# Supplementary Note: Substitutions in a Minibinder Against the DNA Repair Protein RadC

The most distinctive residue of this site is a helical arginine: a positive charge set close to leucines, so that one stretch of surface offers both charge and grease. It belongs to the DNA repair protein RadC from Bacillota, the target of the 85-residue minibinder described here.

Target sequence: MSKKNPYKLDQVAIRMVKERPLISDEPVNSPEKVVKLVHELLKDYDREVFAVINFQTNLQPINMNIVSVGALNASMVHPREMLKSIVLSNAAAVMMVHNHPSGQVQPSAEDISVTAKMSQLMKLMEVSLLDHIILGPGEQYYSFHESDIKALNGEIPVKKDRGWER

Starting binder sequence: SPDRFTEEQVRELVEEGAEILLKAGADVLIEFRLPGGHVLLLGYDEAKNRIIAVLFEPPPDSDDPNDYDISVYFLDLDTGKLTKQ

Predicted structure:
């Protein structure tokens, strides 16, 4: 029996939609090649772009998801939003990439904190966090793998002037 | 701070969401925005035939809107077992 005046709540699902692909003159078949392509895309961009790059078990790239475009406030990038393409892609490994249009590639305290938190979350999800890379103009970059392996491995940072605890 | 979800409440949400997700297809993600600022995300891990559920809850002793406790659960679709990571 139908109800006289039913109220509706829409039930929706979230899907990825393919956008125009990033084009390269060389194979895009490794994390290094993907980073090179993304750096060329973002090197002249005048706003902060935060992206997740998703990879298969054999480190073949799956896609890139632009999570945020906008102000330089890193608190706008929430793990909940980063997770969506990771889960939907069934990623085995991921890389975080964002640019600093100012040219300062050193990570902010917020960049360090989000890196450590995402590493902890990725471990719980059985996903490898390969690196977090901050891109600047030209060839400038910062790699957490190269420069702050502790944050990349999930150690939550403390304020700097206390650093002798083991 | 809002009350934390109990294990039984989490199980009910994950099982309900898994049913919805499997009907909708493997290429979708379900997001529950729950009372008290809790968020539950569900997706399908095809390689392992399991549901991945990620629960974001406000910490009981923090008013920072960017401060969340995160829990991860796997629902094994072969056995029906829910495991908290």
């Amino acid at each position: 029996m139908s109800k006289k005046n039913p109220y509706k709540l829409d039930q929706v699902a979230i899907r990825m939609v393919k956008e125009r692909p990033l084009i390269s003159d060389e194979p895009v078949n490794s994390p290094e090649k993907v980073v090179k392509l993304v750096h060329e895309l973002l090197k002249d961009y005048d706003r902060e772009v935060f992206a997740v790059i998703n990879f298969q078990t054999n480190l073949q790239p799956i896609n890139m998801n632009i999570v945020s475009v906008g102000a330089l406030n890193a608190s706008m990038v929430h793990p909940r939003e980063m997770l969506k393409s990771i889960v939907l892609s069934n990623a085995a490994a991921v890389m975080m990439v964002h640019n600093h249009p100012s040219g300062q590639v050193q990570p902010s305290a917020e960049d360090i904190s989000v890196t450590a938190k995402m590493s902890q979350l990725m471990k719980l999800m059985e996903v490898s966090l390969l690196d977090h890379i901050i891109l600047g103009p030209g060839e400038q970059y910062y790699s957490f793998h190269e420069s702050d392996i502790k944050a990349l491995n999930g150690e939550i940072p403390v304020k700097k002037d206390r650093g002798w605890e083991r | 701070s809002p009350d934390r979800f109990t294990e039984e409440q989490v199980r009910e949400l994950v099982e309900e969401g898994a049913e919805i997700l499997l009907k909708a297809g493997a290429d979708v993600l379900i997001e529950f925005r729950l009372p008290g600022g809790h968020v539950l995300l569900l997706g399908y891990d095809e390689a392992k035939n399991r549901i991945i559920a990620v629960l974001f809850e406000p910490p009981p002793d923090s008013d920072d809107p960017n401060d969340y406790d995160i829990s991860v659960y796997f629902l094994d679709l072969d056995t029906g077992k829910l495991t908290k990571q």

The arginine is the target's Arg80. Around it lie the target's Leu83, Lys84, Val87 and Leu88, then Leu121, Leu124 and Met125, with loop residues Ile14, Arg15, Asn90 and Glu126 at the edges. The binder covers this surface with four strands and their loops. All structures and effects below are model predictions, and none has been tested by experiment. Each variant is compared with the best design so far, which at first is the starting binder.

## 1. V72I

The sequence containing V72I is predicted to bind the target more loosely. Binder Val72, on strand 4, packs on the target's Leu124 and Met125, and Ile72 keeps both contacts. The losses lie elsewhere: binder Val39 no longer packs on Arg80, nor Leu41 on Leu83. Perhaps the slightly bulkier side chain is accommodated at their expense. Val72 stays.

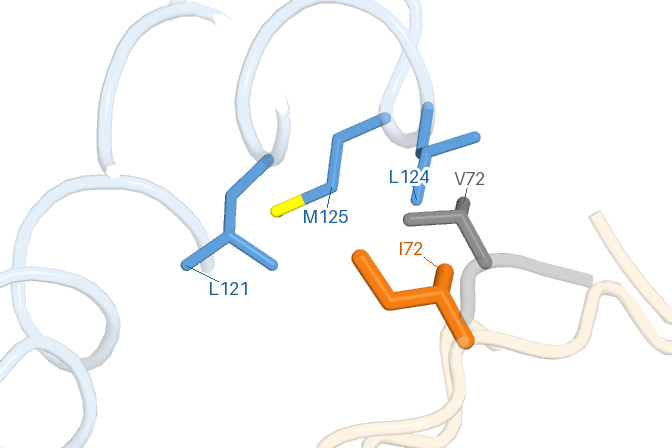
Close-up of V72I, with the old side chain in gray, the new one in orange and the target's Leu121, Leu124 and Met125 in blue. In every panel, a dashed line is a polar contact in that particular model; a bond that most other predictions lack is treated as absent in the text.

## 2. E31K and V39F

For the variant joining E31K and V39F, the binder is predicted to be much looser than the best design so far. On strand 1, Glu31 forms a salt bridge with the target's Lys84; on strand 2, Val39 packs on Arg80. The model places the new complex too uncertainly for its contacts to be read. Lys31 would bring positive charge towards a positive patch, a plausible handicap, but the two substitutions cannot be separated. Neither is kept.

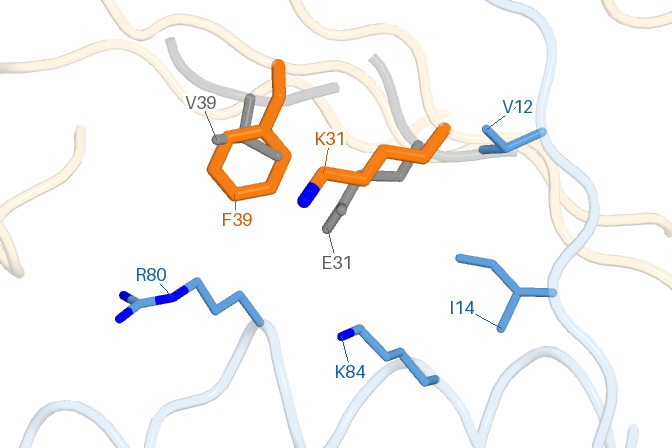
Close-up of E31K and V39F, with the target's Val12, Ile14, Arg80 and Lys84 drawn.

## 3. Y44F

Were the binder to take on Y44F, the predicted result would be essentially no change in binding. Residue 44, on strand 2, reaches the target's Asn90 through a hydrogen bond from the binder's own backbone. Phe44 retains it, which suggests that the tyrosine's hydroxyl matters little here. The best design so far keeps Tyr44.

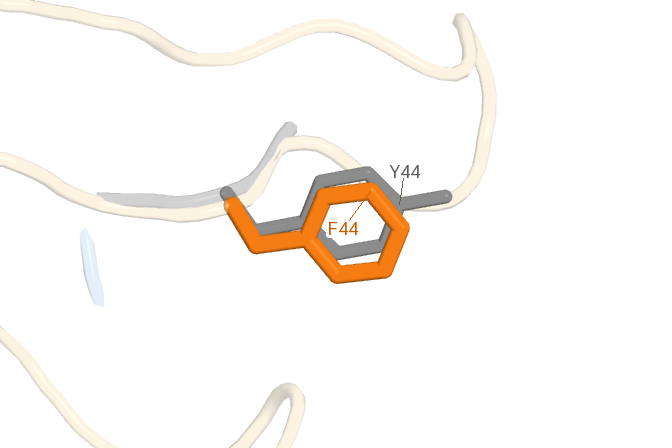
Close-up of Y44F, where no target residue is close enough to be drawn.

## 4. L41M

It seems that L41M, when placed in the best design so far, is favorable to predicted binding. Leu41, on strand 2, packs on the target's Arg80, Leu83 and Lys84, and Met41 touches the same three. Nearby, binder Glu31 gains a salt bridge with Arg80, Ile52 packs on Met125, and the Gln85 side chain hydrogen-bonds to the backbone of Leu124; Phe56 loses its contact with His78. Methionine's flexible, still nonpolar chain may let these neighbors settle better. Met41 is carried forward.

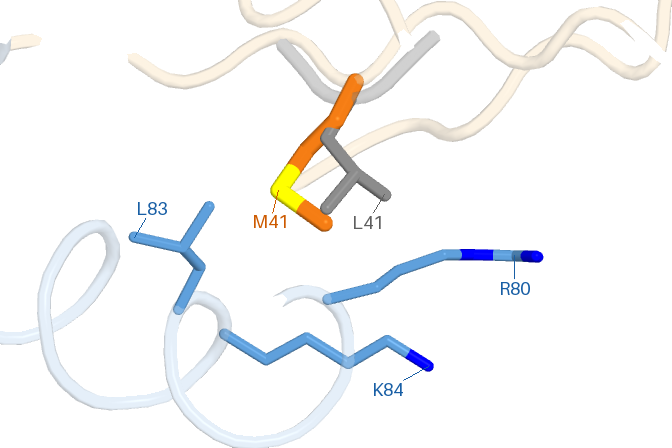
Close-up of L41M, with the target's Arg80, Leu83 and Lys84 drawn.

## 5. F56T

It would seem that F56T leaves predicted affinity for the target lower. Phe56, on strand 3, packs on the target's Arg80. Thr56 replaces that packing with a hydrogen bond to the same residue, while binder Met41 loses its own packing there. The likely reason is size: threonine is much smaller than phenylalanine, and one polar contact does not appear to repay the lost surface. Phe56 stays.

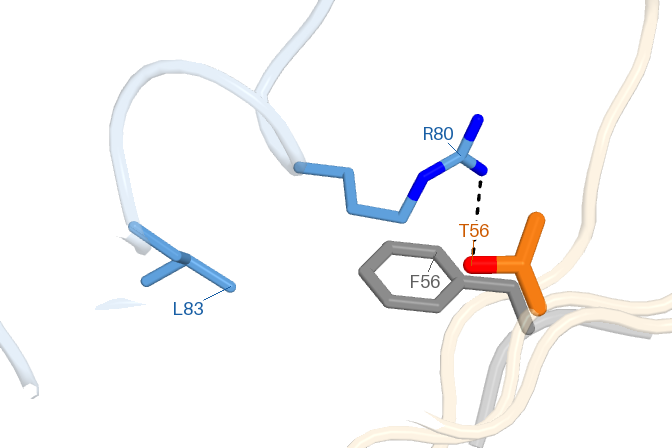
Close-up of F56T, with the target's Arg80 and Leu83 drawn.

## 6. V28E and L29Y

Upon V28E and L29Y together, the complex with the target is predicted to form far less readily. Both residues sit in the loop before strand 1. Val28 packs on the target's Ala13 and Arg15; Leu29 packs on Ile14, Lys84, Val87 and Leu88, and its backbone pairs with that of Ile14. The predicted placement is too unsure to show what replaces these contacts. A bulkier, more polar tyrosine may suit this largely greasy spot poorly, though Glu28 could equally be at fault. Val28 and Leu29 remain.

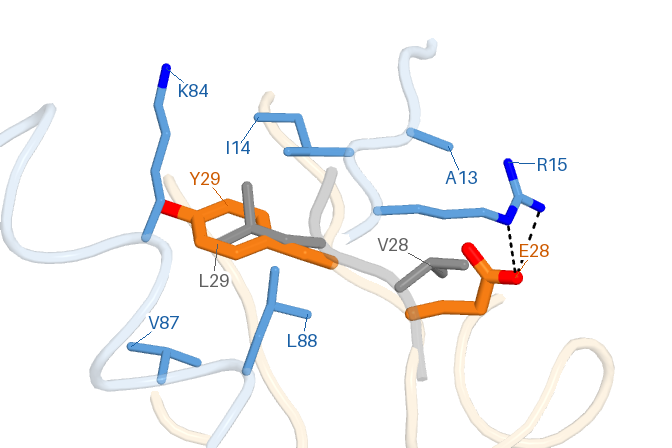
Close-up of V28E and L29Y, with the target's Ala13, Ile14, Arg15, Lys84, Val87 and Leu88 drawn.

## 7. I52G

The sequence containing I52G is predicted to bind the target much more loosely. Ile52, on strand 3, packs on the target's Met125; glycine has no side chain with which to do so. Binder Phe56 and Tyr68 pick up contacts with His78 and Pro79, but the salt bridges from Asp27 to Arg15 and from Glu31 to Arg80 disappear, as does Tyr44's backbone bond to Asn90. Losing the nonpolar side chain probably costs more than the new contacts return. Ile52 stays.

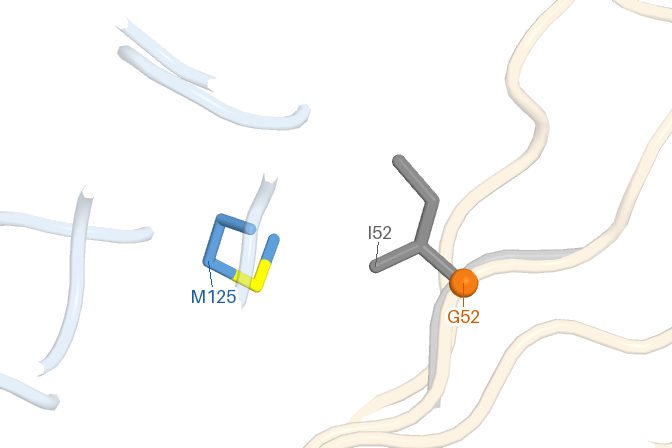
Close-up of I52G, with the target's Met125 drawn.

## 8. V54I

With V54I, the binder is predicted to be tighter than the best design so far. Val54, on strand 3, packs on the target's Leu83 and Met125. Ile54 holds both, and neighboring Ile52 now also packs on Val87. The extra carbon plausibly fills this nonpolar area a little better, whereas the same exchange at position 72 is predicted to be harmful. Ile54 joins Met41 in the best design so far.

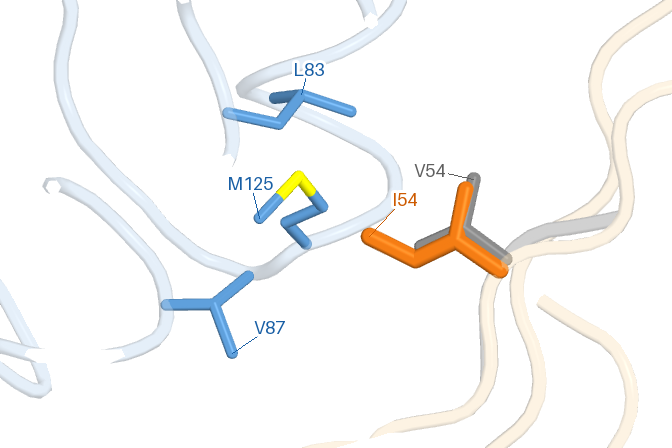
Close-up of V54I, with the target's Leu83, Val87 and Met125 drawn.

## 9. D27Q and E46M

Were the binder to take on D27Q and E46M, the predicted result would be a large loss of binding. Asp27, in the loop before strand 1, forms a salt bridge with the target's Arg15. Gln27 is uncharged and only grazes Ile14, Arg15 and Leu88. At position 46, in a loop, both side chains merely skirt Asn90. Binder Tyr44 and Asp45 also lose contacts with Asn90, and Ile52 with Val87. The missing charge pair is a reasonable suspect, but the pair of substitutions leaves it unproven. Both are dropped.

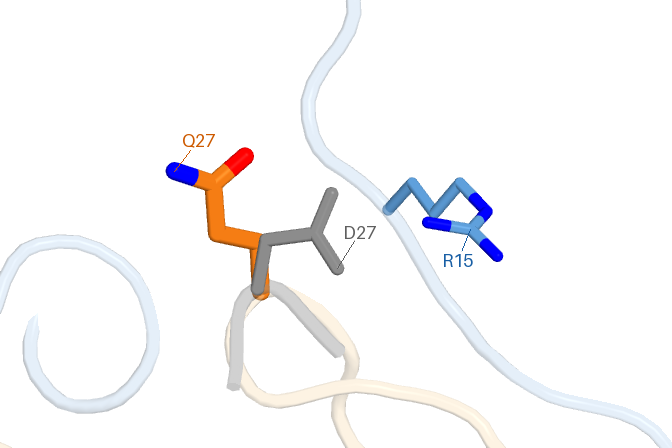
Close-up of D27Q, with the target's Arg15 drawn.

## 10. D27M and V39D

It seems that D27M with V39D, when placed in the best design so far, is strongly unfavorable to predicted binding. Met27 cannot form Asp27's salt bridge with the target's Arg15 and makes only marginal contact. On strand 2, Asp39 exchanges Val39's packing on Arg80 for a salt bridge, yet binder Glu31 loses its salt bridges with Arg80 and Lys84. One new charge pair may therefore come at the price of others. Neither substitution can be blamed alone, and neither is kept.

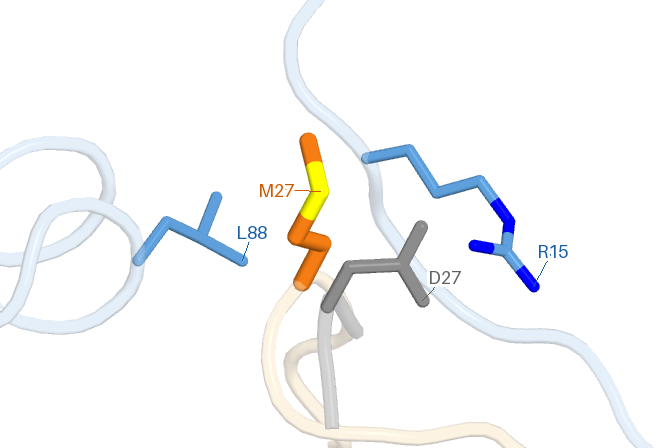
Close-up of D27M, with the target's Arg15 and Leu88 drawn.

## 11. Y44K and R50K

It would seem that Y44K and R50K together leave predicted affinity for the target lower. On strand 2, Lys44 loses the backbone hydrogen bond to the target's Asn90. On strand 3, Arg50 forms a salt bridge with Glu126; Lys50 is also positive but hardly reaches it. Binder Ile52 and Gln85 lose contacts as well. Matching charge alone thus seems insufficient at position 50, although the joint test assigns no blame. Tyr44 and Arg50 stay.

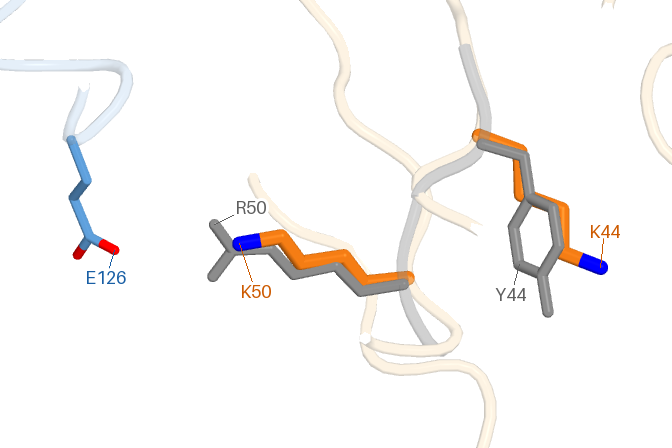
Close-up of Y44K and R50K, with the target's Glu126 drawn.

## 12. D45N and P59K

Upon D45N and P59K, the complex with the target is predicted to form more readily. Asp45, at the end of strand 2, packs on the target's Asn90, and the uncharged Asn45 does the same. Residue 59, in a loop, has no lasting contact with the target before or after. The contacts do not explain the gain, nor show which substitution brings it. Both are carried forward with Met41 and Ile54.

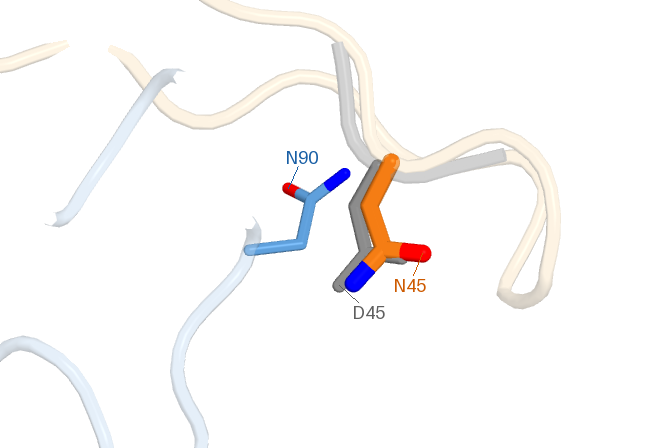
Close-up of D45N, with the target's Asn90 drawn.

## 13. F56H and D64A

The sequence containing F56H and D64A is predicted to bind the target more loosely. His56, on strand 3, still packs on the target's Arg80 but gives up Phe56's contact with Leu83. In a loop, Ala64 loses Asp64's faint contact with His78. Hydrogen bonds from binder Tyr68 to Arg80 and from Gln85 to Leu124's backbone also vanish. Histidine is more polar than phenylalanine, which may suit Leu83 less, though D64A could contribute. The best design so far is unchanged.

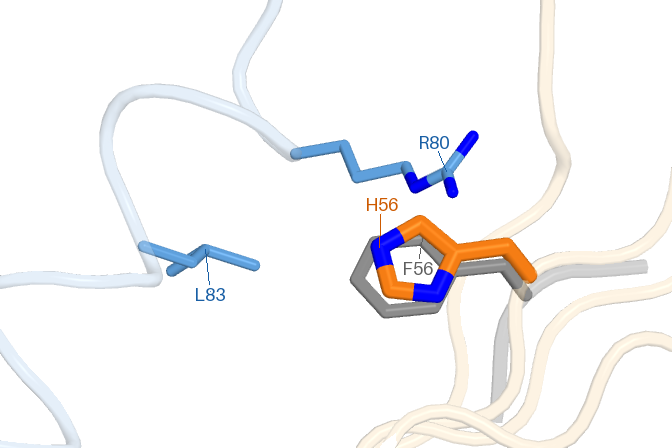
Close-up of F56H, with the target's Arg80 and Leu83 drawn.

## 14. E46Q

With E46Q, the binder is predicted to be about on par with the best design so far. Loop residue 46 lies at the margin, where Glu46 and Gln46 alike make only slight contact with the target's Asn90. The negative charge appears to do little at this spot. Glu46 is retained.

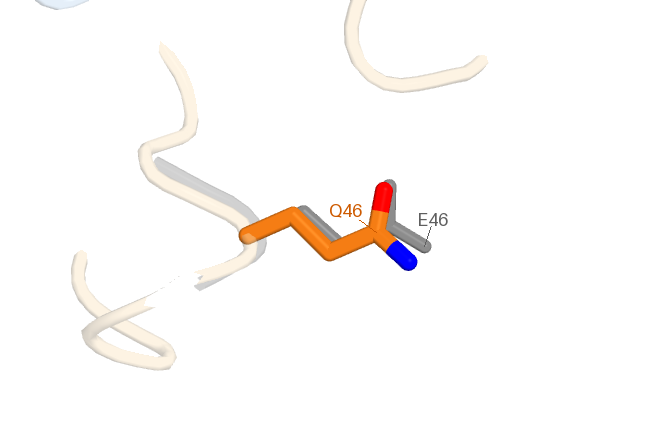
Close-up of E46Q, where no target residue is close enough to be drawn.

## 15. E31L

Were the binder to take on E31L, the predicted result would be a loss of binding. Glu31, on strand 1, packs on the target's Ile14 and forms a salt bridge with Arg80. Leu31 keeps the packing but, having no charge, cannot keep the salt bridge; binder Met41 also stops packing on Lys84. The lost charge pairing is the likeliest reason. Glu31 stays.

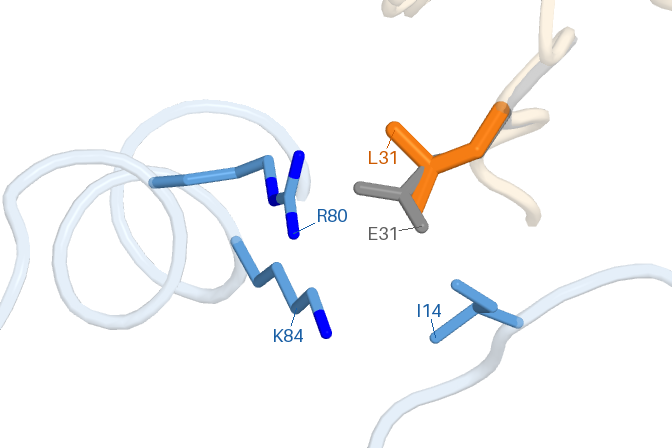
Close-up of E31L, with the target's Ile14, Arg80 and Lys84 drawn.

## 16. L29F and M41Q

It seems that L29F with M41Q, when placed in the best design so far, is strongly unfavorable to predicted binding. In its loop, Phe29 preserves every listed contact of Leu29, including the backbone pairing with the target's Ile14. On strand 2, Gln41 gives up packing on Arg80 and Lys84 for a hydrogen bond to Arg80's backbone. Three binder residues gain contacts with His78, but Glu31 loses Ile14 and Arg80. Polar Gln41 may be the weaker fit, though L29F is not cleared. Neither is kept.

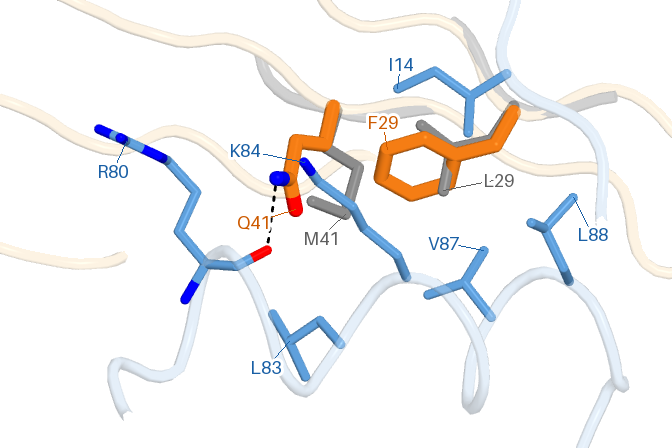
Close-up of L29F and M41Q, with the target's Ile14, Arg80, Leu83, Lys84, Val87 and Leu88 drawn.

## 17. N66I

It would seem that N66I leaves predicted affinity for the target about where it is. Asn66, in the loop before strand 4, packs on the target's His78; Ile66 does too and adds Ser75. That extra contact brings no visible benefit, perhaps because it lies at the edge. Asn66 stays.

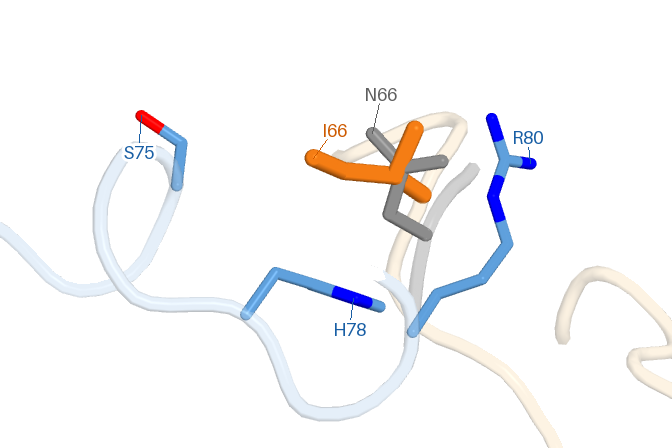
Close-up of N66I, with the target's Ser75, His78 and Arg80 drawn.

## The final design and what this target wants

The overall best design carries L41M, V54I, D45N and P59K, and is predicted to bind far more tightly than the starting binder.

Final binder sequence: SPDRFTEEQVRELVEEGAEILLKAGADVLIEFRLPGGHVLMLGYNEAKNRIIAILFEPKPDSDDPNDYDISVYFLDLDTGKLTKQ

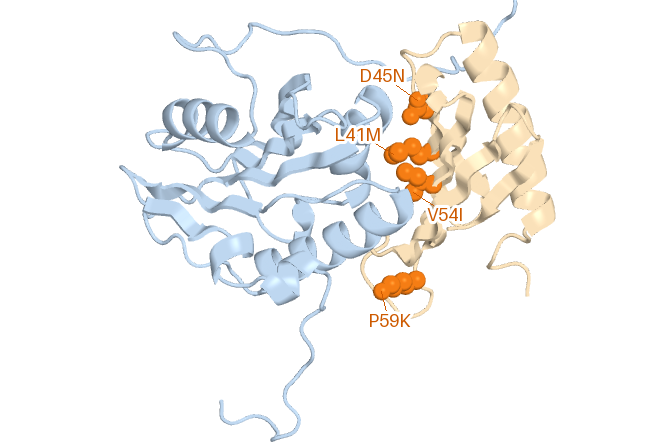
The whole final complex, with the target in pale blue, the binder in pale orange and the side chains that differ from the start as orange spheres.

The predictions favor a nonpolar center with charges placed around it. Position 52 needs a real nonpolar side chain, here isoleucine, against the target's Val87 and Met125. Position 54 prefers isoleucine to valine, while position 72 prefers valine to isoleucine, so added bulk must be judged site by site. Position 41 favors methionine over leucine; glutamine there is doubtful, having been tried only alongside L29F. Position 56 favors a large aromatic side chain over threonine, and probably over histidine, against Arg80 and Leu83.

At position 31, the predictions favor a negative side chain facing Arg80 and Lys84. Aspartate at 27 and arginine at 50 look worth keeping, but their replacements were tried only in pairs, and Asp27's salt bridge with Arg15 is not among the final model's contacts. Leu29 and Val28 also look sensible to leave alone, with the same caution.

The margins are more forgiving: Y44F, E46Q and N66I change little. The gain from D45N with P59K remains unexplained. Above all, the predictions advise against trading nonpolar packing for a lone polar contact, or placing positive charge beside Arg80 and Lys84.